Our target is FliS, a flagellar protein from Sporosarcina, and the sequence used may cover just one domain of it. The site lay mainly across its helices, where aromatic and aliphatic side chains sit among charged ones.

Here is the target: MDVKKAAERYQQTNYATLSTIEYVLLLLNECLRYVDIAETAIRTEHKEELYEYISKTQHLLFELMAATNTQLEEGKRLSSFYAYLNQCLVGVRLNKEPEILEMVTQHFVDLIESWEVAKQKGRIEKYTTPWI

And here is the starting binder, a nanobody: QVQLVETGGGLVQAGGSLRLSCATSGFTGYPIIEGWYRQAPGKERELVASIILFFVTDYADSVKGRFTISRDNAKNTISLEMNSLKPDDTAVYYCNIRLFGSGGEQNWGQGTQVTVSS

In silico complex, binder last:
């Protein structure tokens, strides 16, 4: 399911079907998919595809920041981490360094795994945009 | 070099309280998991409390409601507030962090002894 379609469904069923954690995980999985495409584009020297998928990833990072409750210090820290990943992607756009893109990929893997653990613990919604 | 320095251990009577602190330094990344573990004589090291993804806390059942983990972002310290201590809480307590992008590599402190007398 692509992120735009998932976001539209989330808004339409805001109180019924998707938790905030599930929405964040959908965004993160899409980030991982986009960065994977960008990694291939950098290896095959497809410059326009590289820029396209870096931009798509950056837009999802801004959505992740918007979904984070920055009234809490922990939320500010999580939002700063998303901003850090965005800065790394700016660097990839400028210098086309595949090692930085690989590092970003690993960070998305780590994020997904951590949010899955958080989902199992059932405590995460107070640190993201409140779920109605 | 990642450095973890635990302080605050000692001898306390049952029912008492202690606060452990772990100063973290020597890295530029972000910790994905931060925690306190303990190892009693003749037992395996066990998780006591952790912070996951900056804010999700997890506690061992044996300490739930008595121990509180927290982080001071300005000082890069991880604290464990231990209340209503029992002789069974006697152990060496270790601080641990895992950094984003490290492949799950665990970084350990040298540990601090907590002894709870009856």
């Amino acid at each position: 399911m692509d992120v735009k379609k998932a976001a539209e469904r989330y808004q339409q069923t805001n109180y019924a079907t998707l938790s905030t954690i599930e929405y964040v995980l959908l965004l993160l999985n899409e980030c991982l998919r986009y960065v994977d495409i960008a990694e291939t584009a950098i290896r095959t020297e497809h410059k326009e595809e590289l820029y396209e998928y870096i931009s798509k990833t950056q837009h999802l990072l801004f959505e992740l920041m918007a979904a984070t409750n920055t009234q809490l210090e922990e939320g500010k820290r999580l939002s700063s981490f998303y901003a850090y990943l965005n800065q790394c992607l700016v660097g990839v756009r400028l210098n086309k360094e595949p090692e930085i893109l690989e590092m970003v990929t690993q960070h998305f893997v780590d994020l997904i795994e951590s949010w899955e653990v958080a989902k199992q613990k059932g405590r995460i919604e107070k640190y993201t945009t409140p779920w109605i | 070099q990642v450095q973890l320095v635990e302080t605050g251990g000692g001898l306390v009577q049952a029912g008492g309280s202690l606060r452990l602190s772990c100063a973290t330094s020597g890295f530029t990344g972000y910790p994905i998991i931060e925690g306190w573990y303990r190892q009693a004589p003749g037992k395996e090291r066990e998780l006591v409390a952790s912070i996951i993804l900056f804010f999700v806390t997890d506690y061992a059942d044996s300490v739930k409601g008595r121990f509180t983990i927290s982080r001071d972002n300005a000082k890069n310290t991880i604290s464990l507030e231990m209340n209503s201590l029992k002789p069974d809480d006697t152990a060496v307590y270790y601080c641990n962090i895992r950094l984003f992008g490290s492949g799950g590599e665990q970084n350990w402190g040298q540990g601090t002894q907590v002894t709870v007398s009856s």

Every structure and outcome I'll describe was computed, and none was confirmed by experiment. Residues are numbered sequentially along each chain, with no antibody numbering scheme.

At the start, all three of the nanobody's binding loops touched FliS. In CDR1, Tyr30 lay against the target's Phe81 and Tyr84. CDR2 offered a hydrophobic run from Ile52 to Val56, while in CDR3, Phe100 and Gly101 met the helix carrying the target's Asp110. Each step mutated the best binder so far, which I'll call the current lead.

## Step 1: Positions 30 and 32

With lysine in place of Tyr30 and leucine in place of Ile32, both in CDR1, predicted binding fell short of the current lead's. Tyr30 had rested on the target's Phe81 and Tyr84, and Ile32 on its Asp110 and Ser114. The variant could not be placed reliably. Perhaps lysine suited the aromatic patch poorly, but either mutation could have been responsible.

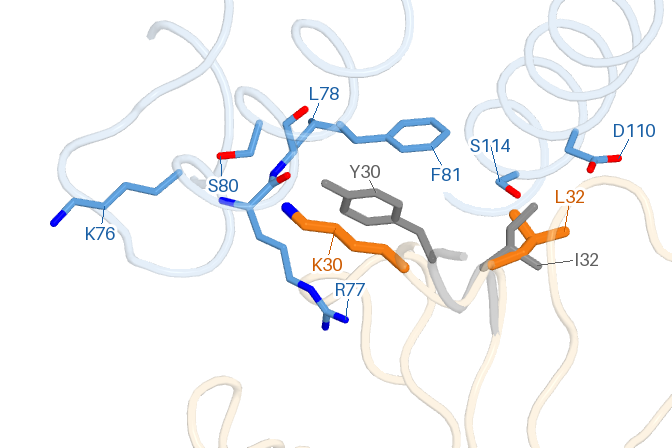
Lysine in place of Tyr30 and leucine in place of Ile32, laid onto the earlier pose, with old side chains gray, new ones orange, and target residues including Phe81, Asp110 and Ser114 blue. Dashes in these pictures mark polar contacts in a single prediction; only those that persist from model to model count as bonds in the text.

## Step 2: Position 54

The binder bearing leucine in place of Phe54, in CDR2, underperformed the current lead in the prediction. The ring had nestled against the target's Arg77, Leu78 and Phe81, and with leucine the pose was uncertain. Leucine is hydrophobic too, so I would infer that the ring's size or flatness mattered.

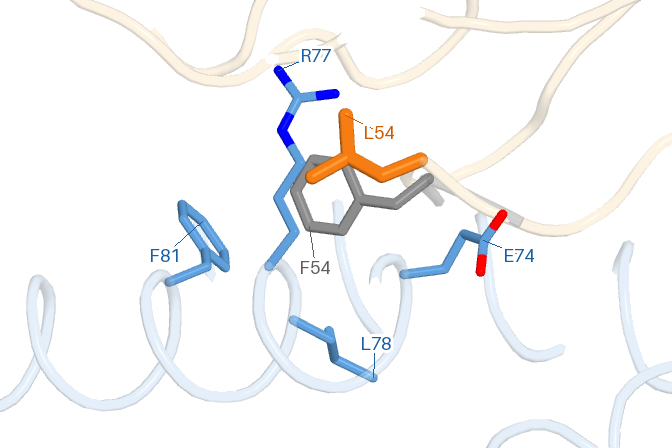
Leucine in place of Phe54, laid onto the earlier pose near the target's Arg77, Leu78 and Phe81.

## Step 3: Positions 31, 56 and 57

Once the sequence had isoleucine in place of Pro31, leucine in place of Val56 and glutamate in place of Thr57, predicted affinity was far higher. All three were carried forward.

In CDR2, Val56 had touched the target's Ala118, Lys121 and Ile124; the longer leucine kept the first two and exchanged Ile124 for Val117. Neither Ile31 nor Glu57 held a steady contact, whereas Pro31 in CDR1 had leaned on the target's Arg77 and Thr57 had grazed its Arg123. The binder's framework Arg71 also stopped pressing against the target's Arg77. Better packing or less crowding of positive charges might explain the gain, but we can't credit any single mutation.

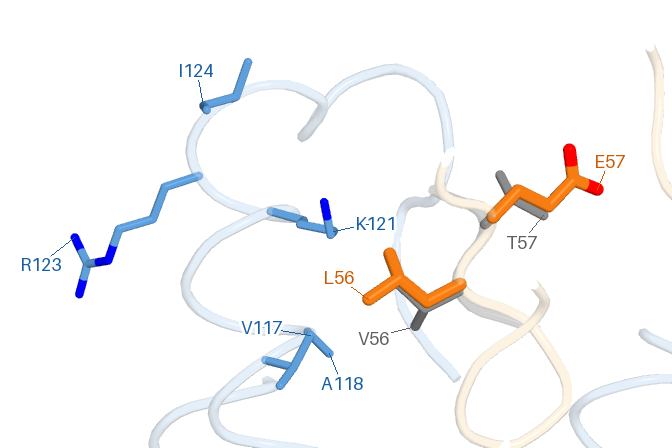
Leucine in place of Val56 and glutamate in place of Thr57, with the target's Val117, Ala118, Lys121, Arg123 and Ile124.

## Step 4: Position 32

With alanine in place of Ile32, the modelled grip on FliS tightened, and this became the current lead. Isoleucine had sat against the target's Asp110, while alanine only brushed its Ser114. Meanwhile, Ser102 in CDR3 gained a backbone hydrogen bond to that aspartate. Trimming a greasy side chain may have freed the charged group for a polar partner.

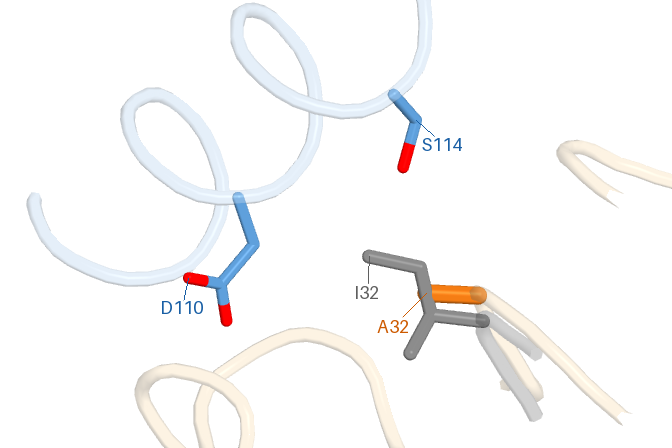
Alanine in place of Ile32, beside the target's Asp110 and Ser114.

## Step 5: Position 53

When the binder took on tyrosine in place of Leu53, its predicted engagement was severely impaired. This CDR2 leucine had fitted against the target's Ser114 and Trp115. Tyrosine gave no dependable pose, possibly because its long, rigid side chain could not reproduce that fit.

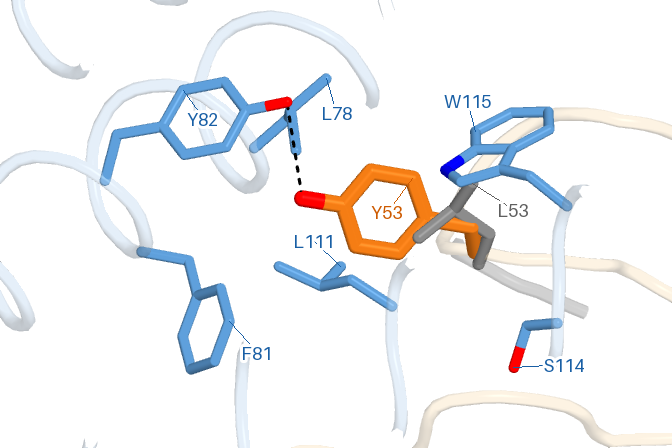
Tyrosine in place of Leu53, among target residues including Phe81, Leu111, Ser114 and Trp115.

## Step 6: Position 53

With glycine in place of Leu53, computed binding trailed the current lead's. Packing on the target's Ser114 and Trp115 gave way to a backbone hydrogen bond to Trp115, and the pose shifted. New contacts appeared, including a hydrogen bond from the binder's Tyr30 to the target's Ser80. However, the binder's Leu56 left the target's Lys121, and its Ser102 lost the bond to the target's Asp110. Apparently the gains did not cover the losses.

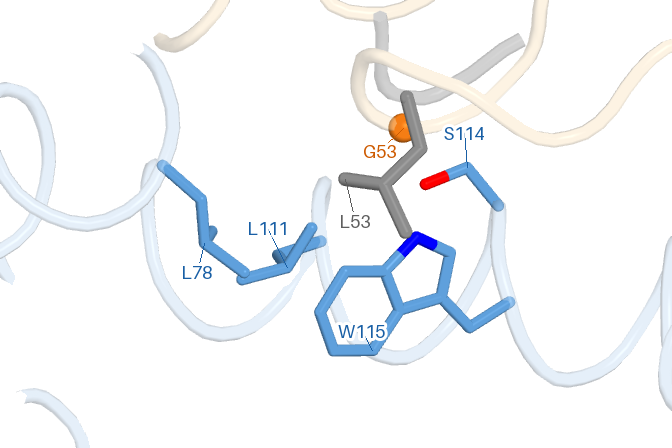
Glycine in place of Leu53, with the target's Leu78, Leu111, Ser114 and Trp115.

## Step 7: Positions 33 and 58

The binder bearing histidine in place of Ile33 and asparagine in place of Asp58 was predicted to outperform the current lead, and replaced it. Position 33, in CDR1, had no steady contact before or after. In CDR2, Asp58 had formed a salt bridge with the target's Lys121, which neutral asparagine scarcely reached. Elsewhere, the binder's Phe55 and Leu56 picked up Ile132 and Trp131, respectively, at the end of the target chain. That hydrophobic packing may have outweighed the salt bridge, though neither mutation was tested alone.

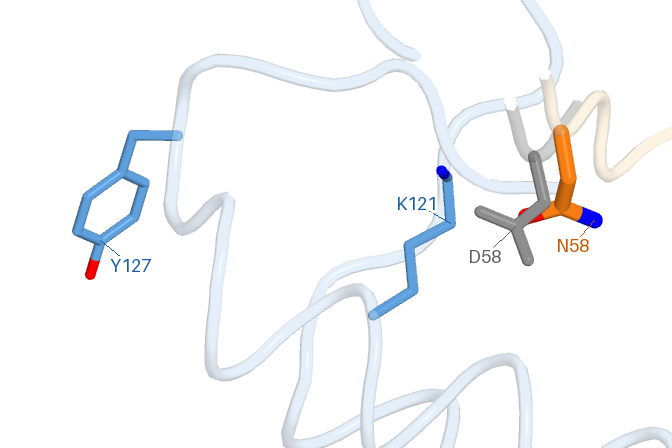
Asparagine in place of Asp58, with the target's Lys121 and Tyr127.

## Step 8: Position 103

Once glutamate stood in place of Gly103, in CDR3, expected affinity was far lower. Glycine had skimmed the target's Gln106 and Asp110. Glutamate settled against Gln106, and the binder's Tyr30 gained a hydrogen bond to the target's Ser80, but its Leu56 lost the target's Trp131. A side chain here may have restricted the loop's shape, with repulsion from the nearby aspartate a possible extra cost.

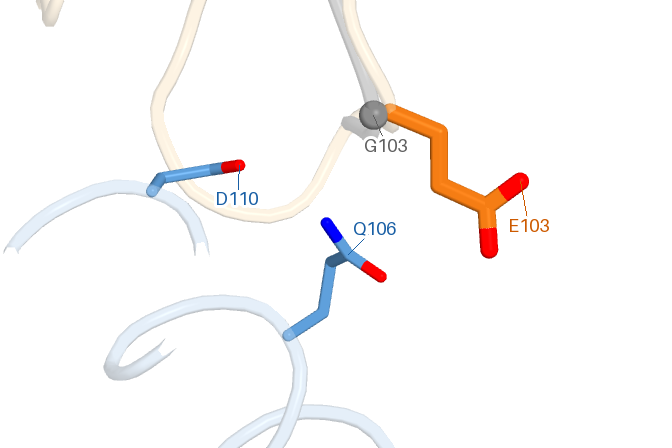
Glutamate in place of Gly103, beside the target's Gln106 and Asp110.

## Step 9: Positions 53 and 55

With serine in place of Leu53 and isoleucine in place of Phe55, the predicted grip loosened sharply. Leu53 had covered the target's Ser114 and Trp115, and Phe55 its Glu74, Trp115, Trp131 and Ile132. No trustworthy pose emerged. Both mutations reduced CDR2's hydrophobic surface, which is a plausible cause.

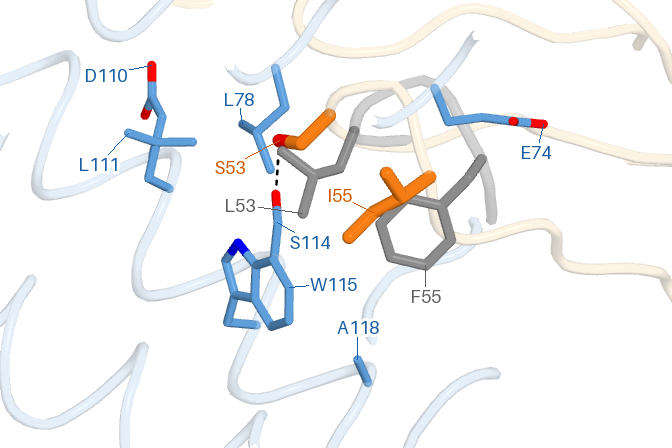
Serine in place of Leu53 and isoleucine in place of Phe55, near the target's Glu74, Ser114 and Trp115.

## Step 10: Positions 53, 56 and 100

When the binder took on valine in place of Leu53, tyrosine in place of Leu56 and aspartate in place of Phe100, modelled engagement suffered greatly. The leucines had met the target's Ser114, Trp115, Val117, Ala118 and Trp131. Phe100 had lain on its Phe81, Asp110 and Leu111, with a backbone hydrogen bond to its His107. Aspartate seems ill suited to those hydrophobic and acidic neighbours, but with three mutations and an unresolved pose, we can't assign blame.

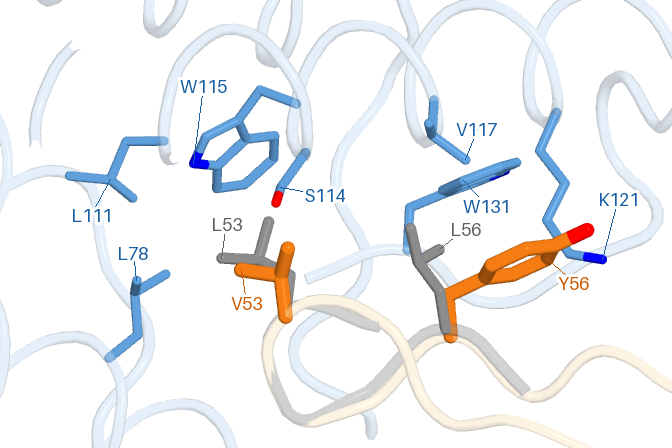
Valine in place of Leu53 and tyrosine in place of Leu56, laid onto the earlier pose near the target's Trp115, Val117 and Trp131.

## Step 11: Position 30

With methionine in place of Tyr30, predicted binding fell far below the current lead's. Tyrosine had packed against the target's Ser80, Phe81 and Tyr84 and hydrogen-bonded to the Ser80 backbone. The variant's placement was uncertain. Methionine has neither a ring nor a hydroxyl, and either could have been missed.

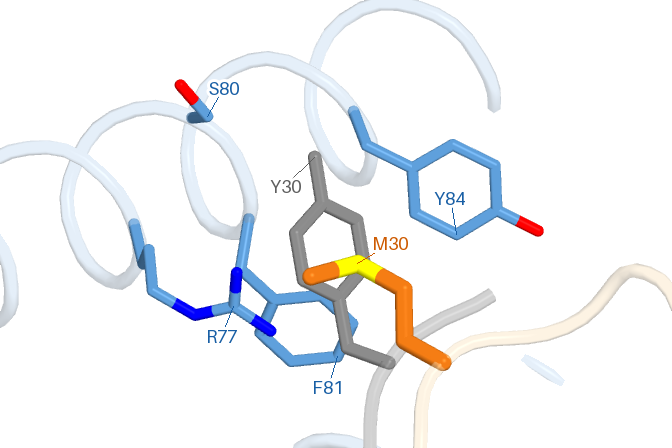
Methionine in place of Tyr30, with the target's Arg77, Ser80, Phe81 and Tyr84.

## Step 12: Position 55

The binder bearing asparagine in place of Phe55 was computed to underperform the current lead by a wide margin. Phenylalanine had spanned the target's Glu74, Trp115, Trp131 and Ile132, whereas asparagine yielded no convincing pose. A small polar amide was probably a poor partner for this largely hydrophobic cluster.

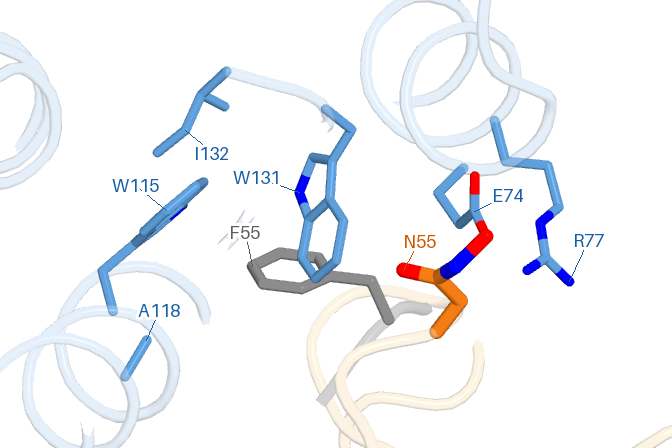
Asparagine in place of Phe55, near the target's Glu74, Trp115, Trp131 and Ile132.

## Step 13: Position 53

Once isoleucine stood in place of Leu53, predicted affinity was much lower. Like leucine, it touched the target's Ser114 and Trp115, so the local contacts don't explain the drop. Farther along, the binder's Leu56 lost the target's Trp131. Isoleucine branches closer to the backbone, which may have nudged CDR2 out of its fit.

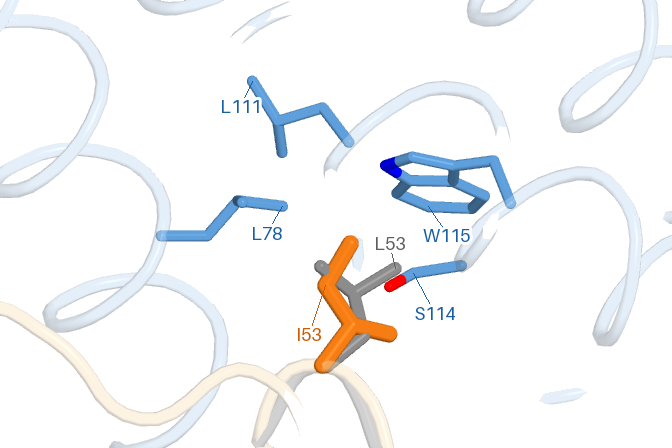
Isoleucine in place of Leu53, with the target's Leu78, Leu111, Ser114 and Trp115.

## Step 14: Position 55

With isoleucine in place of Phe55, this time alone, the modelled grip loosened greatly. The ring had reached the target's Trp115 and Trp131, but the variant could not be positioned with confidence. Since polar and aliphatic replacements both fared badly, a broad aromatic face seems to have mattered.

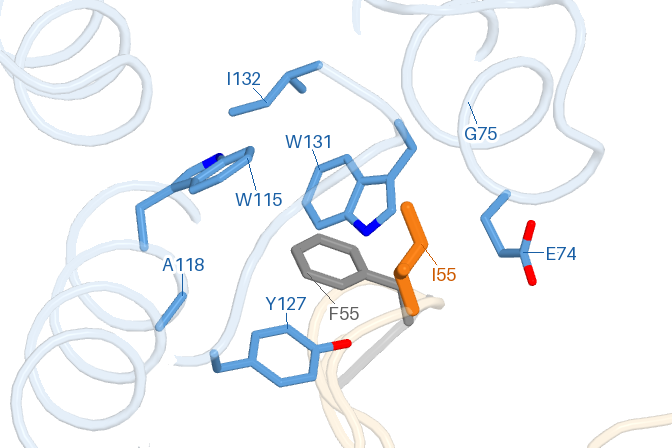
Isoleucine in place of Phe55, near the target's Glu74, Trp115, Trp131 and Ile132.

## Step 15: Positions 54, 99 and 103

When the binder took on proline in place of Phe54, valine in place of Leu99 and serine in place of Gly103, expected engagement was badly impaired. Phe54 had rested on the target's Arg77, Leu78 and Phe81, while both CDR3 residues had only grazed its Asp110. The new pose was unclear. Proline removes the ring and constrains the backbone, although its share of the loss is unknown.

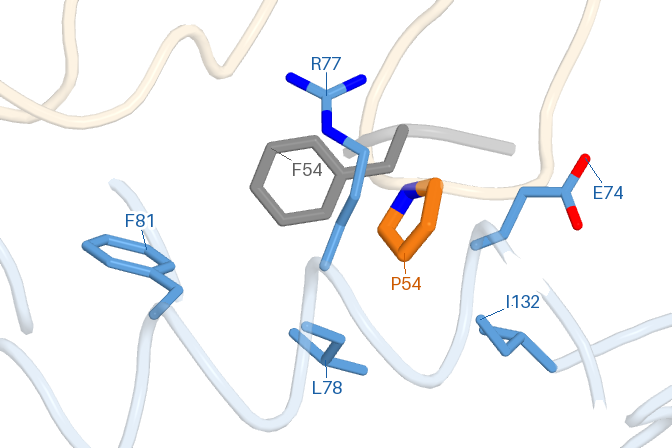
Proline in place of Phe54, laid onto the earlier pose near the target's Arg77, Leu78 and Phe81.

## Step 16: Positions 53 and 54

With tryptophan in place of Leu53 and methionine in place of Phe54, computed binding lagged far behind the current lead's. The original pair had bridged the target's Ser114 and Trp115 to its Arg77, Leu78 and Phe81. The variant found no reliable arrangement, perhaps through added bulk at one position, a missing ring at the other, or both.

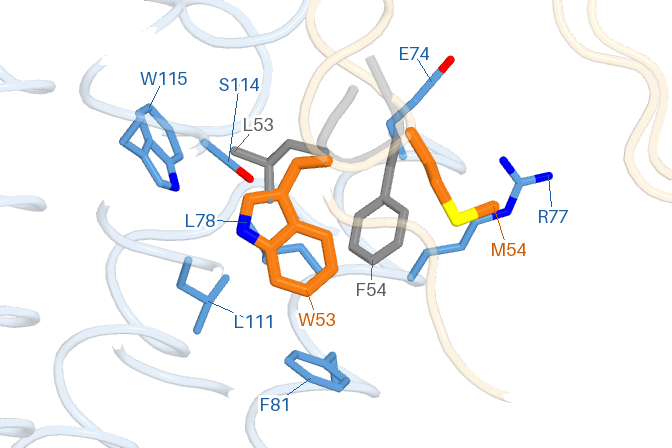
Tryptophan in place of Leu53 and methionine in place of Phe54, near the target's Leu78, Phe81 and Trp115.

## Step 17: Positions 56, 100 and 101

The binder bearing phenylalanine in place of Leu56, tyrosine in place of Phe100 and threonine in place of Gly101 greatly underperformed the current lead in the prediction. Leu56 had contacted the target's Val117, Ala118 and Trp131, Phe100 had lain by its Phe81 and Leu111, and Gly101 had made a backbone hydrogen bond to its Asp110. Every mutation added bulk, but without a credible pose, crowding remains a guess.

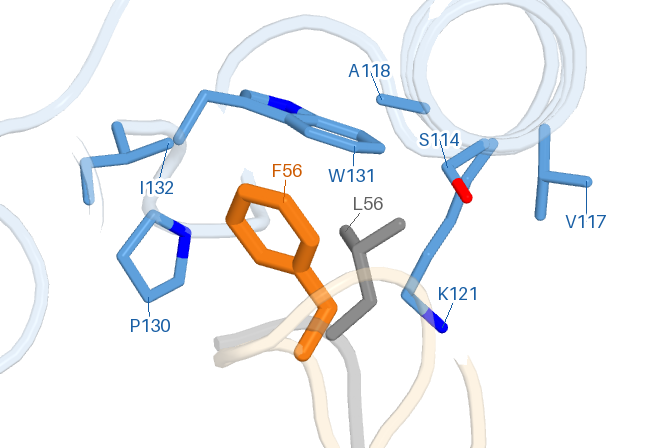
Phenylalanine in place of Leu56, laid onto the earlier pose near the target's Val117, Ala118 and Trp131.

## Step 18: Position 103

Once serine alone stood in place of Gly103, predicted affinity was far lower. Glycine had lightly touched the target's Gln106 and Asp110, and serine brushed only Gln106. The binder's Tyr30 and Leu56 also lost their packing on the target's Ser80 and Trp131, respectively. Serine is neutral, so charge cannot explain both this result and glutamate's. More likely, the loop relied on glycine's small size or backbone freedom.

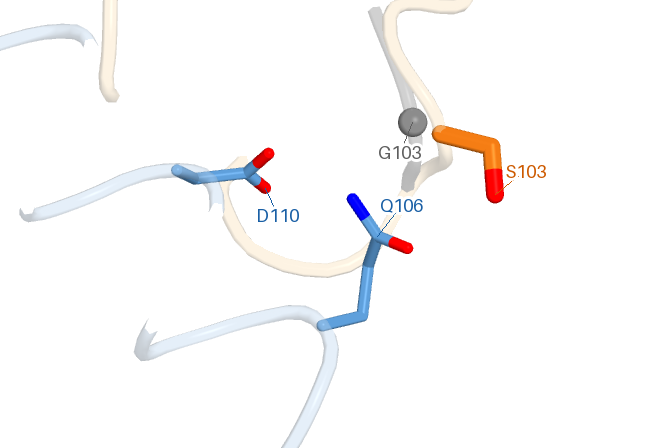
Serine in place of Gly103, beside the target's Gln106 and Asp110.

## The design and its lessons

The best design overall came from step 7, and its predicted binding was far better than the starting binder's. It carried Ile31, Ala32, His33, Leu56, Glu57 and Asn58, and its interface was modelled with confidence.

Here is its sequence: QVQLVETGGGLVQAGGSLRLSCATSGFTGYIAHEGWYRQAPGKERELVASIILFFLENYADSVKGRFTISRDNAKNTISLEMNSLKPDDTAVYYCNIRLFGSGGEQNWGQGTQVTVSS

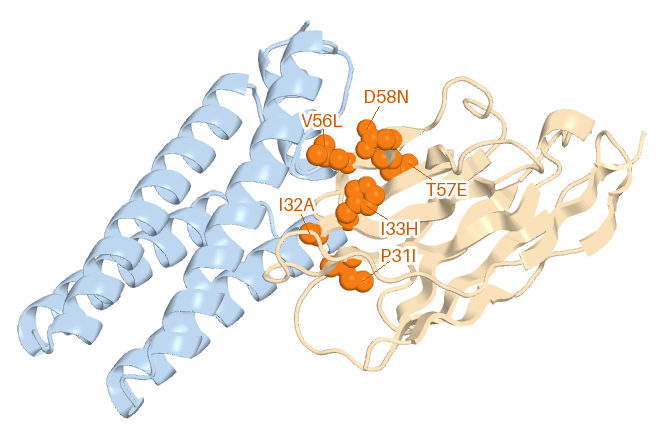
The whole final complex, with the target pale blue, the binder pale orange, and side chains that differ from the start as orange spheres.

So what does FliS want from a binder? The predictions favored a precisely shaped hydrophobic CDR2: leucine at 53 against the target's Ser114 and Trp115, phenylalanine at 54 against its Arg77, Leu78 and Phe81, and phenylalanine at 55 against its Trp115, Trp131 and Ile132. In CDR1, they favored tyrosine at 30 for aromatic packing and a hydrogen bond, and a small alanine at 32. The binder's Leu56, Phe100 and Gly101 completed the interface with hydrophobic packing and backbone hydrogen bonds, though none was varied alone.

The predictions argued against removing the rings at binder positions 30, 54 and 55, adding a side chain at 103, or replacing Leu53, even with its isomer. They tolerated losing a salt bridge in a design that gained hydrophobic contact, but at the core they favored side chains with the matching shape as well as the matching chemistry.